# Design review: a three-helix-face minibinder against an ABC transporter substrate-binding protein

The target is an ABC transporter substrate-binding protein from Pseudomonadota; proteins of this family capture a ligand and hand it to a membrane transporter. The binder is a 92-residue minibinder. Poses and verdicts on binding alike are calculated, and nothing here has been measured.

Target sequence: MNIFKKLILGAALTLGSGACLAADVTLRYNQWFPSQHWSQKDGLYKYFEEIEKVTEGRVKVRPSAKPLAPPTKNYQAVLSGIADIAWGPHGYTPGAFLLTEMVEFPFLTYDAGISSKAYWRTYKKFFEPTGMQDGVITLAMHVTSGGNIHMRTEDISTPDDFYGKKMRVQTSVLGNALQSLGAVPISGSLSELREFLSRGIIDGTMLSDELLYGFKVNKYVNKVTQIPGGIYTNSAFIIMNKQKWERISLKDRTAIMEISGEKLSVKMGRLWHENDIDARAKLIESLGDDYQVASESLIKAIDTSFEEGRTRWFEKAKEQGINGEQALDYYKKLVINLDSKL

Starting design: MLLIFDSAEELRDFLQKDEDEFKEYAAELMAGLDKGEAEEAIENYFKFMELLFSPDSGLSEEEKEKLQDKLFDAFEKLYYKFFFGFDFFFFF

Predicted complex (target, then binder):
């Protein structure tokens, strides 16, 4: 204890361990998302610390100081070695991950931790065997928080309330569903939301409660309709370059996988859920009765509006060689079973 | 105004000799871009990255990372304009 100054100055005595502190493999993580966001600090960076710990310093993950690739190129960057590890939405690589659309349908994400556990198991059973991510090493498959309806001024209490409303949407599936309800879907990036809301370019947005605060748009939202299980969610991967993986010893690869897969997927999903319930509590406190839960009639109308999208997905699943109805049923039953245990 | 490089060696030599010229090229490319022009520029930026990381590059891992950093520094404004300034979907 009194030797702490000696040990700091005598880092030379532990410099004989400099080889123990020097990594055999250093992996570059594509830092495209804001590094101070809790998904990075409390999620990804903690996982990277665990990798270093379980490999006794032989494998180190270094978040890049600047983005190595755009988020729309995450998969291609990892495939080619431009990045060694990436996290991001499957939907940013159009056409590449058609099966993952299943978990993004409404009413499936009550708790992103539970749903991410079910997702990893469904991925392993139904999706992985199709080879959809064979080009990379998959470290996690998780979902984010369920989306709600965030309105600038007017309620969405009944299906007819959608008529003529300009709604920011993230995907064509969500846009088609809203259009069938009589809304006017508006394409817009998350970075455009504040301008769109403040200027009244849109009447509302589909978004999780936690993202309102991350993009400082919560003050423009005066009515919220919570959709139990979300009107959508995001499917996300954590993936790694195959060639760099093969440079890691079998011992260390085994240790990494023990903290990855289902465990990592659950950890990420739980982190998203915890931040979402915290944001929801703030919104309920500030909005009171203007924060409402969707009625049964609204839920039914939304469910009907997604029927075409689900039918298209079942066709895509069949073309990929899997029974989409069976996969979706397996996922739903897992979510219910895992929720009853928590 | 888009530069085309036939090999990782050619791009490396350009970045090493003409770093200020490459940064000026990137700045000129970003000036007055519409959405379609920005998308093409981002695709070309990624083609430069793919060229550096090709199996035939002959570059060490350290060289690839240094040149990747220089390439990003030159295109930094384009990257953030594309990421924040156009209909780049974040479905979060």
């Amino acid at each position: 204890m009194n030797i702490f100054k000696k040990l700091i100055l005598g880092a030379a005595l532990t410099l004989g361990s400099g080889a123990c502190l020097a990594a055999d493999v250093t992996l570059r993580y594509n830092q495209w998302f804001p590094s101070q966001h809790w998904s990075q600090k409390d999620g990804l960076y903690k996982y990277f610390e665990e990798i270093e710990k379980v490999t006794e310093g032989r494998v180190k993950v270094r978040p890049s100081a600047k983005p190595l690739a755009p988020p729309t190129k995450n998969y291609q960057a990892v495939l080619s070695g431009i990045a060694d590890i990436a996290w991001g939405p499957h939907g940013y690589t159009p056409g590449a991950f058609l099966l993952t659309e299943m978990v993004e349908f409404p009413f499936l994400t009550y708790d992103a931790g539970i749903s991410s556990k079910a997702y990893w198991r469904t991925y392993k059973k139904f999706f992985e065997p199709t080879g959809m991510q064979d080009g990379v090493i998959t470290l996690a498959m998780h979902v984010t928080s369920g989306g709600n309806i965030h309105m600038r001024t007017e309620d969405i209490s009944t299906p007819d309330d959608f008529y003529g409303k300009k709604m920011r949407v993230q995907t064509s599936v969500l846009g088609n569903a809203l259009q069938s309800l009589g809304a006017v879907p508006i394409s817009g990036s998350l970075s455009e939301l504040r301008e769109f809301l403040s200027r009244g370019i849109i009447d509302g947005t589909m978004l999780s409660d936690e993202l309102l605060y991350g993009f400082k748009v919560n003050k423009y939202v005066n009515k919220v309709t919570q959709i139990p299980g979300g009107i959508y969610t995001n499917s996300a991967f954590i993936i790694m370059n195959k060639q760099k993986w093969e440079r890691i010893s079998l011992k260390d690869r085994t240790a990494i996988m023990e903290i990855s897969g289902e465990k990592l997927s659950v950890k990420m999903g739980r982190l998203w859920h915890e931040n979402d319930i915290d944001a929801r509590a703030k919104l309920i406190e500030s909005l009171g009765d203007d924060y409402q839960v969707a009625s049964e009639s609204l839920i039914k109308a939304i469910d009907t509006s997604f029927e075409e999208g689900r039918t298209r997905w079942f066709e895509k699943a069949k073309e990929q060689g899997i029974n989409g109805e069976q996969a979706l049923d397996y996922y739903k039953k897992l979510v219910i079973n895992l929720d009853s245990k928590l | 105004m888009l530069l085309i490089f036939d090999s990782a060696e050619e791009l490396r030599d350009f970045l090493q000799k003409d770093e200020d010229e490459f940064k000026e090229y990137a700045a000129e490319l970003m000036a007055g871009l519409d959405k379609g022009e920005a998308e093409e520029a981002i695709e070309n930026y990624f083609k430069f990255m793919e060229l550096l990381f090709s199996p035939d590059s002959g570059l060490s891992e350290e060289e690839k990372e240094k040149l990747q950093d220089k390439l990003f520094d030159a295109f930094e404004k384009l990257y953030y304009k594309f990421f924040f300034g156009f209909d780049f979907f974040f479905f979060f």

In the starting pose, helices 3 and 4 of the binder lie against the target, and a phenylalanine-rich tail follows them. On helix 3, binder Phe46, Met49 and Phe53 form a greasy strip over target Ala77, Gly81 and Ile82, while Glu43 forms a salt bridge with target Lys73. On helix 4, Glu65 and Gln68 meet target Arg28, Asp73 pairs with target Lys66, and Phe72 and Tyr79 cover the loop from target Lys66 to Pro70. The tail, Phe83 to Phe92, reaches a largely aromatic area that includes target Trp32, Trp87 and Tyr92. This design is the first reference.

## 1. Glu43Arg + Phe53Leu + Glu61Arg + Phe72Tyr

In the reference, Glu43 pairs with target Lys73, Phe53 covers target Gly81 and Ile82, Glu61 only grazes target Lys244 and Arg247, and Phe72 lies on target Lys66 and Pro67.

Computed binding goes down, and the reference stands. The mutant has no reliably modelled pose, so its new contacts cannot be read. Arg43 and Arg61 put positive charge near positive target residues, so repulsion is a plausible contributor.

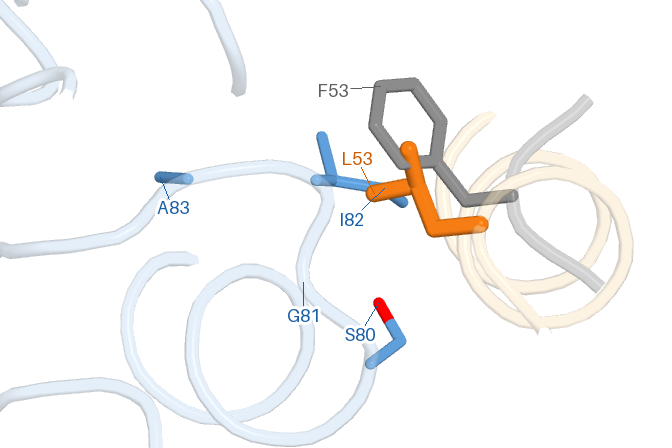
Phe53Leu beside target Gly81 and Ile82, with the old side chain gray, the new one orange and the target's residues blue; the mutant is laid onto the earlier pose. These views use one predicted model apiece and draw its polar contacts as dashes; the description keeps to bonds found in a majority of the models.

## 2. Phe72Ile + Phe89Glu

Phe72, on helix 4, packs against target Lys66 and Pro67. Phe89, in the tail, packs against target Gln170 and Ser187.

The modelled interface improves, and both mutations carry forward into the new reference. Ile72 now rests on target Lys66 and Leu68, while Glu89 has no steady partner. The pose shifts, and tail contacts to target Leu190, Gln170 and Trp87 disappear. Ile72 probably suits its site by staying greasy, but the contacts, mostly losses, do not explain the gain.

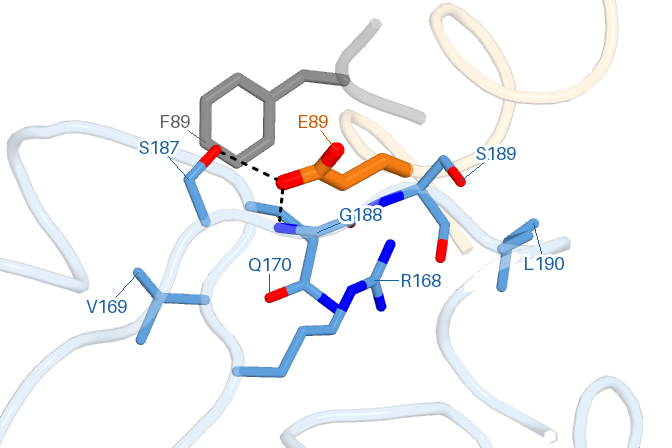
Phe89Glu near target Gln170, Ser187 and Leu190.

## 3. Tyr45Ala + Phe46Met + Tyr79Gln + Phe90Met

Tyr45 hydrogen-bonds through its side chain to the backbone of target Leu68. Its neighbor Phe46 covers target Ala69, Lys73, Gln76, Ala77 and Ile82. Tyr79 packs on target Pro67, and Phe90 has no steady contact.

Predicted affinity falls sharply, leaving the reference unchanged. The model cannot place this mutant with confidence. Ala45 has no side-chain group able to replace the tyrosine's hydrogen bond, which may be part of the cost; the four mutations cannot be separated.

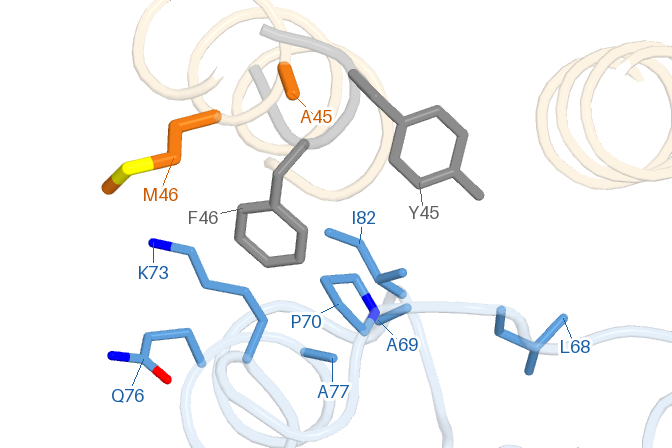
Tyr45Ala and Phe46Met near target Leu68, Lys73, Ala77 and Ile82, with the mutant laid onto the earlier pose.

## 4. Met49Ala + Phe91Gln

Met49 sits mid-helix 3 against target Ile82. Phe91, near the end of the tail, holds no steady contact in the current reference.

The mutant scores far below the reference in predicted binding and is not kept. No trustworthy pose comes with it. Since Phe91 was making little visible contribution, the likelier loss is at position 49, where alanine offers much less greasy surface to Ile82. That remains an inference, because the two changes came together.

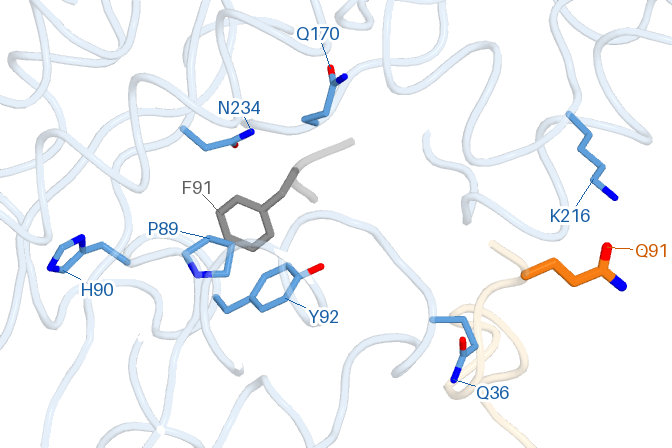
Phe91Gln with target Tyr92, Gln170 and Asn234 nearby, the mutant laid onto the earlier pose.

## 5. Ile72Met + Asp87Phe + Glu89Phe + Phe90Leu

Ile72 packs on target Lys66 and Leu68. The three tail residues, Asp87, Glu89 and Phe90, have no steady target contacts.

Computed binding goes down, so the reference remains. Met72 keeps both of its predecessor's contacts, Phe89 gains target Leu190, Leu90 merely brushes target Tyr92, and Phe83 picks up target Pro67. Meanwhile Glu65 loses both its packing and its salt bridge with target Arg28. Losing that charge pairing may outweigh the added greasy contacts.

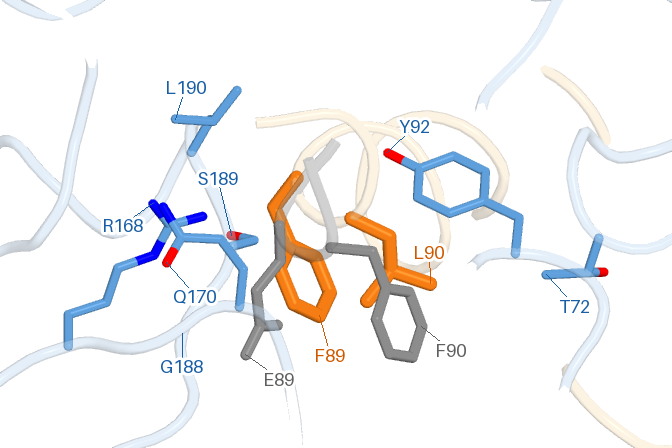
Glu89Phe and Phe90Leu near target Tyr92 and Leu190.

## 6. Glu50Leu + Glu65Tyr + Tyr79Phe

Glu50, on helix 3, barely reaches target Ile82. Glu65, on helix 4, packs on target Arg28 and forms a salt bridge with it. Tyr79 lies on target Pro67.

This mutant scores above the reference in predicted binding, and all three mutations are carried forward. Leu50 packs on Ile82; Tyr65 still covers Arg28 and adds a hydrogen bond to target Lys244; Phe79 covers target Pro67 and Ala69. As the pose shifts, Glu61 gains salt bridges with target Lys244 and Arg247, and Phe83 gains Pro67. Greasy side chains plausibly suit Ile82 and the proline loop better than charged or more polar ones, though no single mutation can claim the gain.

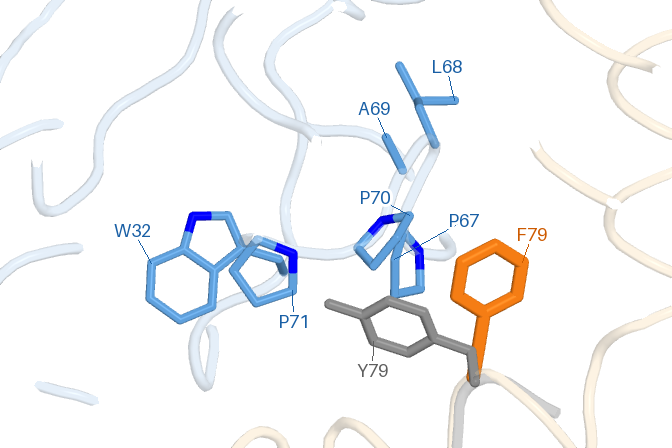
Tyr79Phe at the target loop containing Pro67, Ala69 and Pro70.

## 7. Asp73Gly + Glu76Arg + Phe86Ser

Asp73 and Glu76, on helix 4, both form salt bridges with target Lys66. Phe86, in the tail, packs on target Pro34.

The modelled interface deteriorates badly, and the reference is retained. Its new contacts are unresolved. The mutations remove both negative partners of Lys66 and add a positive one, so lost attraction is a reasonable suspect, with the loss of Phe86 as another.

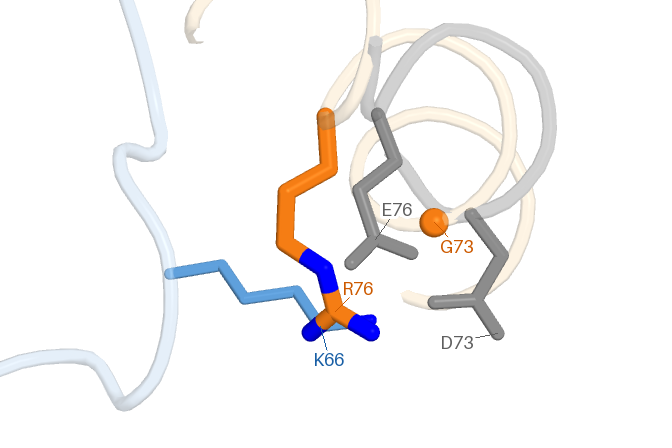
Asp73Gly and Glu76Arg beside target Lys66, with the mutant laid onto the earlier pose.

## 8. Glu43Gln + Phe53Trp + Asp73Ser

Glu43 pairs with target Lys73, and Asp73 with target Lys66. Between them along the interface, Phe53 packs on target Gly81 and Ile82.

Predicted affinity drops by a large margin; nothing is carried forward. The binding pose is too uncertain to show what Trp53 does. Gln43 and Ser73 are neutral, so neither can restore a salt bridge to its lysine, which may account for some of the fall.

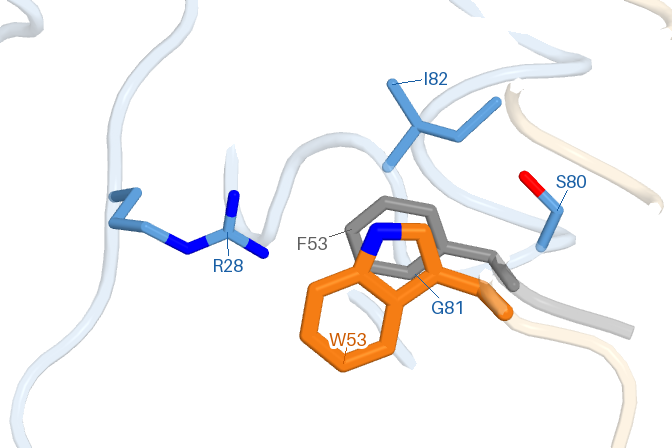
Phe53Trp near target Arg28, Gly81 and Ile82, the mutant laid onto the earlier pose.

## 9. Asp73Ser + Tyr80Arg + Phe86Leu

Asp73 again starts from its salt bridge with target Lys66, and Phe86 from its packing on target Pro34. Tyr80 has no steady target contact.

Computed binding falls far below that of the reference, which stays in place. No dependable pose is available for the new side chains. Serine's lack of charge at position 73 again offers a possible reason, but the other two mutations may share the cost.

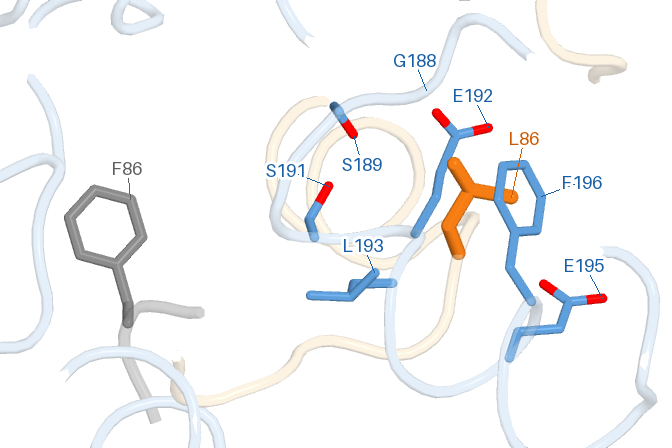
Phe86Leu near target Ser191, Glu192 and Leu193, shown on the earlier pose.

## 10. Lys66Ala + Leu67Ile + Phe90Ile + Phe91His

None of these four binder residues, two on helix 4 and two in the tail, has a steady target contact. Binder Lys66 is distinct from target Lys66, the partner of Asp73 and Glu76.

The modelled interface improves, and all four mutations enter the reference. Only Ile90 finds anything new, a faint touch on target Lys216. The pose shifts: Phe79 adds target Pro70 to its contacts, while Phe83 loses Pro67. These modest exchanges do not clearly explain the improvement.

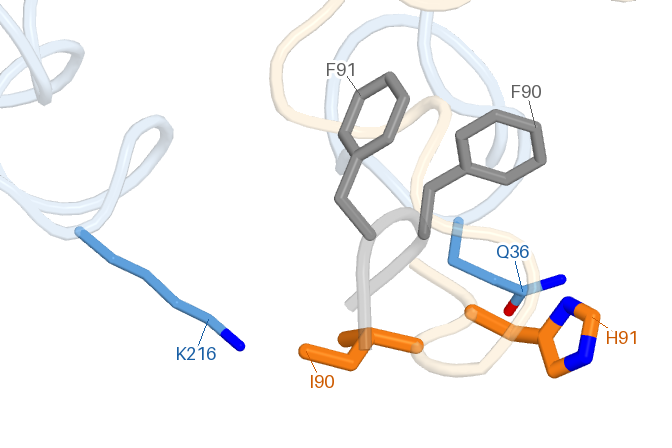
Phe90Ile and Phe91His near target Gln36 and Lys216, with the old binder laid onto the new pose.

## 11. Leu11Val + Glu61Asp + Phe83Tyr

Leu11, on helix 1, has no steady target contact. Glu61 bridges to target Lys244 and Arg247, and Phe83 packs on target Pro71.

Predicted affinity falls steeply, and the reference holds. Asp61 keeps Arg247 but loses Lys244; Tyr83 moves to target Pro70; Glu76 now also packs on target Lys66. Aspartate's shorter side chain may be why one salt bridge goes, but that alone hardly explains so large a drop.

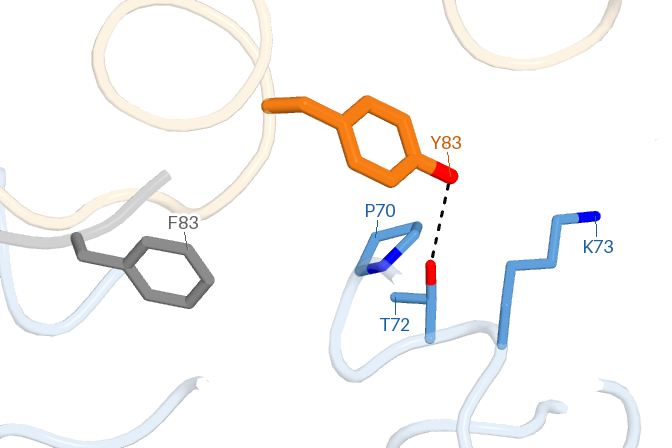
Phe83Tyr near target Pro70, Thr72 and Lys73, with the old binder laid onto the new pose.

## 12. Glu43Asp + Phe79His + Phe83Tyr

Glu43 pairs with target Lys73. Phe79 covers target Pro67, Ala69 and Pro70, and Phe83 packs on target Pro71.

The mutant scores below the reference in computed binding and is set aside. Asp43 hardly reaches Lys73, His79 has no steady contact, and Tyr83 sits on Pro67. The shifted pose gives binder Lys17, Glu19 and Phe22 new contacts with target Ile3 and Lys6, evidently without full compensation. Histidine is more polar than phenylalanine, a likely handicap on this proline-rich loop.

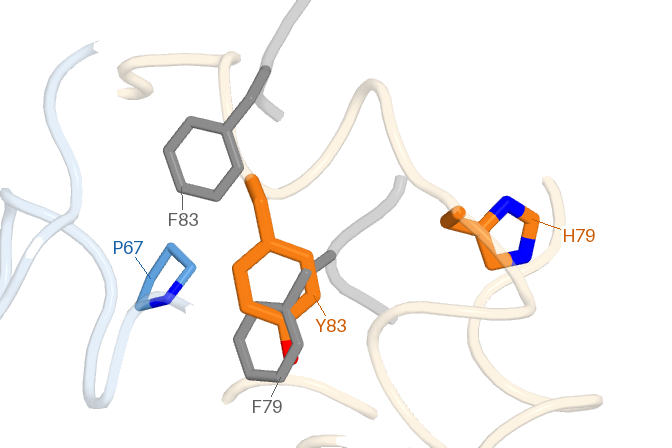
Phe79His and Phe83Tyr near target Pro67, with the old binder laid onto the new pose.

## 13. Ile42Leu + Met49Ile + Phe53Glu + Phe79His

Ile42 lightly touches target Pro70 and Lys73. Met49 packs on target Ile82, Phe53 on target Gly81 and Ile82, and Phe79 on target Pro67, Ala69 and Pro70.

Computed binding goes down heavily, so the reference does not change. The modelled placement is unreliable. Glu53 would bring a charge to a greasy contact with Ile82, a probable liability, but three other contact positions change with it.

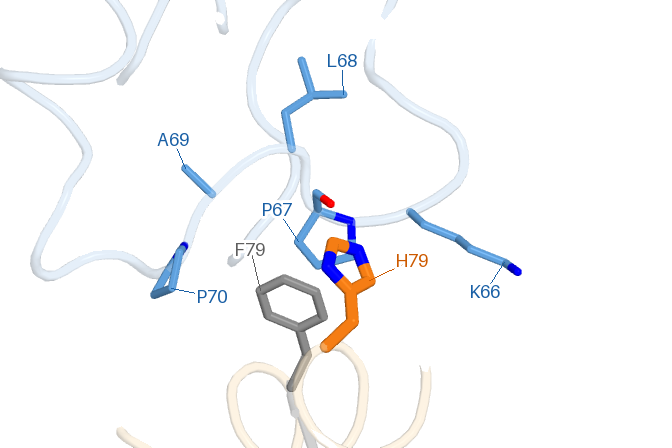
Phe79His at target Pro67, Ala69 and Pro70, with the mutant laid onto the earlier pose.

## 14. Tyr45Met + Glu61Gly + Phe82Ala

Tyr45 hydrogen-bonds to the backbone of target Leu68, Glu61 bridges to target Lys244 and Arg247, and Phe82, at the end of helix 4, barely meets target Ser191.

The modelled interface deteriorates greatly, and none of the mutations is kept. Its pose cannot be trusted in detail. Gly61 has no charge with which to hold Lys244 or Arg247, so losing those salt bridges is one likely cost.

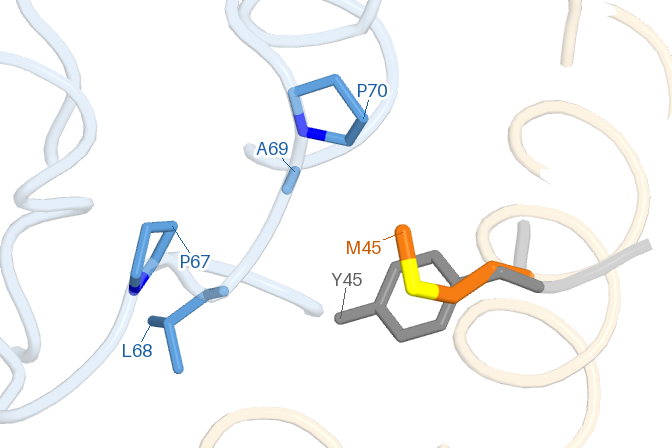
Tyr45Met near target Leu68 and Ala69, the mutant laid onto the earlier pose.

## 15. Glu43Asp + Phe83Tyr + Phe84Gly + His91Gly

Glu43 forms its salt bridge with target Lys73, Phe83 packs on target Pro71, Phe84 faintly touches target Ser191, and His91 has no steady contact.

Predicted affinity is essentially unchanged, and the reference is kept. Asp43 loses Lys73, and neither glycine has a steady partner. In the shifted pose, however, Tyr83 packs across target Pro67, Pro70 and Pro71. That wider contact may offset the lost salt bridge.

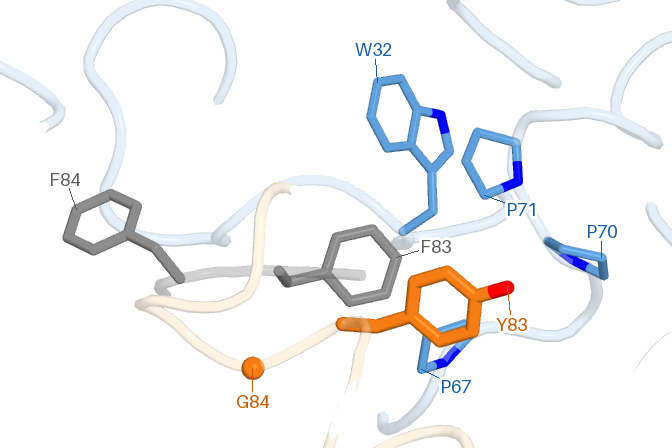
Phe83Tyr and Phe84Gly near target Pro67, Pro70 and Pro71, with the old binder laid onto the new pose.

## 16. Phe86Glu + Asp87Gly

Both residues lie in the tail, and neither has a steady target contact in the current reference.

The mutant scores below the reference in predicted binding, and the reference stays. Glu86 and Gly87 find no partners either. Elsewhere the pose shifts: Glu76 packs on target Lys66, but Tyr45 loses its hydrogen bond to the backbone of target Leu68. That loss may contribute, though it does not show how the tail mutations cause it.

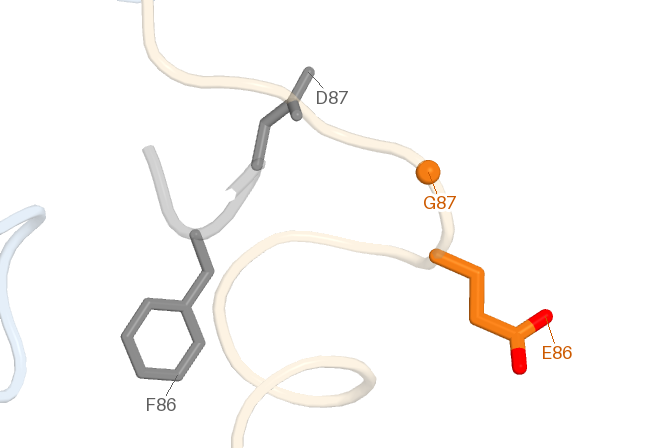
Phe86Glu and Asp87Gly, with the old binder laid onto the new pose and no target residue close enough to be drawn.

## The resulting design

The best design is the reference formed by mutant 10, which combines the mutations of mutants 2, 6 and 10. Its computed binding is far above that of the starting design, and its interface is confidently modelled.

Final design: MLLIFDSAEELRDFLQKDEDEFKEYAAELMAGLDKGEAEEAIENYFKFMLLLFSPDSGLSEEEKYAIQDKLIDAFEKLFYKFFFGFDFEIHF

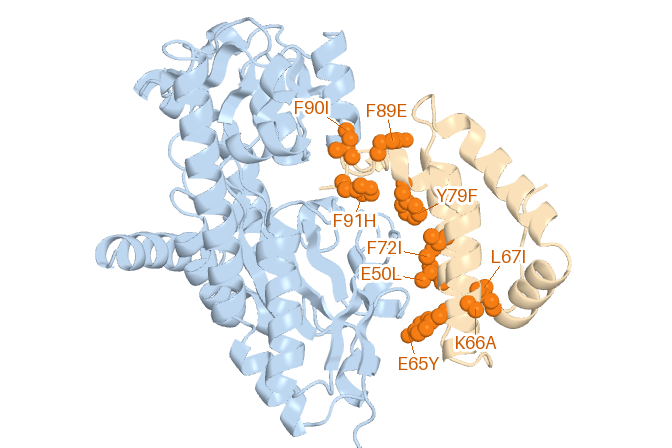
The whole final complex, with the target pale blue, the binder pale orange and the side chains that differ from the start as orange spheres.

## What this target wants from a binder

The predictions favor a greasy helix 3 face against target Ile82: Phe46, Met49, Leu50 and Phe53. Every mutant that altered Phe46, Met49 or Phe53 fell, though always alongside other changes. Tyr45 merits keeping for its hydrogen bond to the Leu68 backbone.

The target's positive residues call for negative partners. Asp73 and Glu76 serve target Lys66, and Glu61 serves Lys244 and Arg247; neutral or positive replacements at these positions appear only in mutants that lost ground. Glu43 pairs with Lys73, but its need is less certain, since one mutant with Asp43 held level. Tyr65 and Gln68 add polar contacts around Arg28.

Over the target's Lys66 to Pro71 loop, the predictions favor greasy side chains: Ile72, with Met72 keeping the same contacts, and Phe79 rather than histidine or glutamine. Position 83 seems to accept Phe or Tyr, depending on the company.

The tail is harder to read. Glu89, Ile90 and His91 arrived with gains yet show little contact, and changes at Phe86 accompanied only losses. Because every mutant combined several mutations, single changes at these positions would teach the most.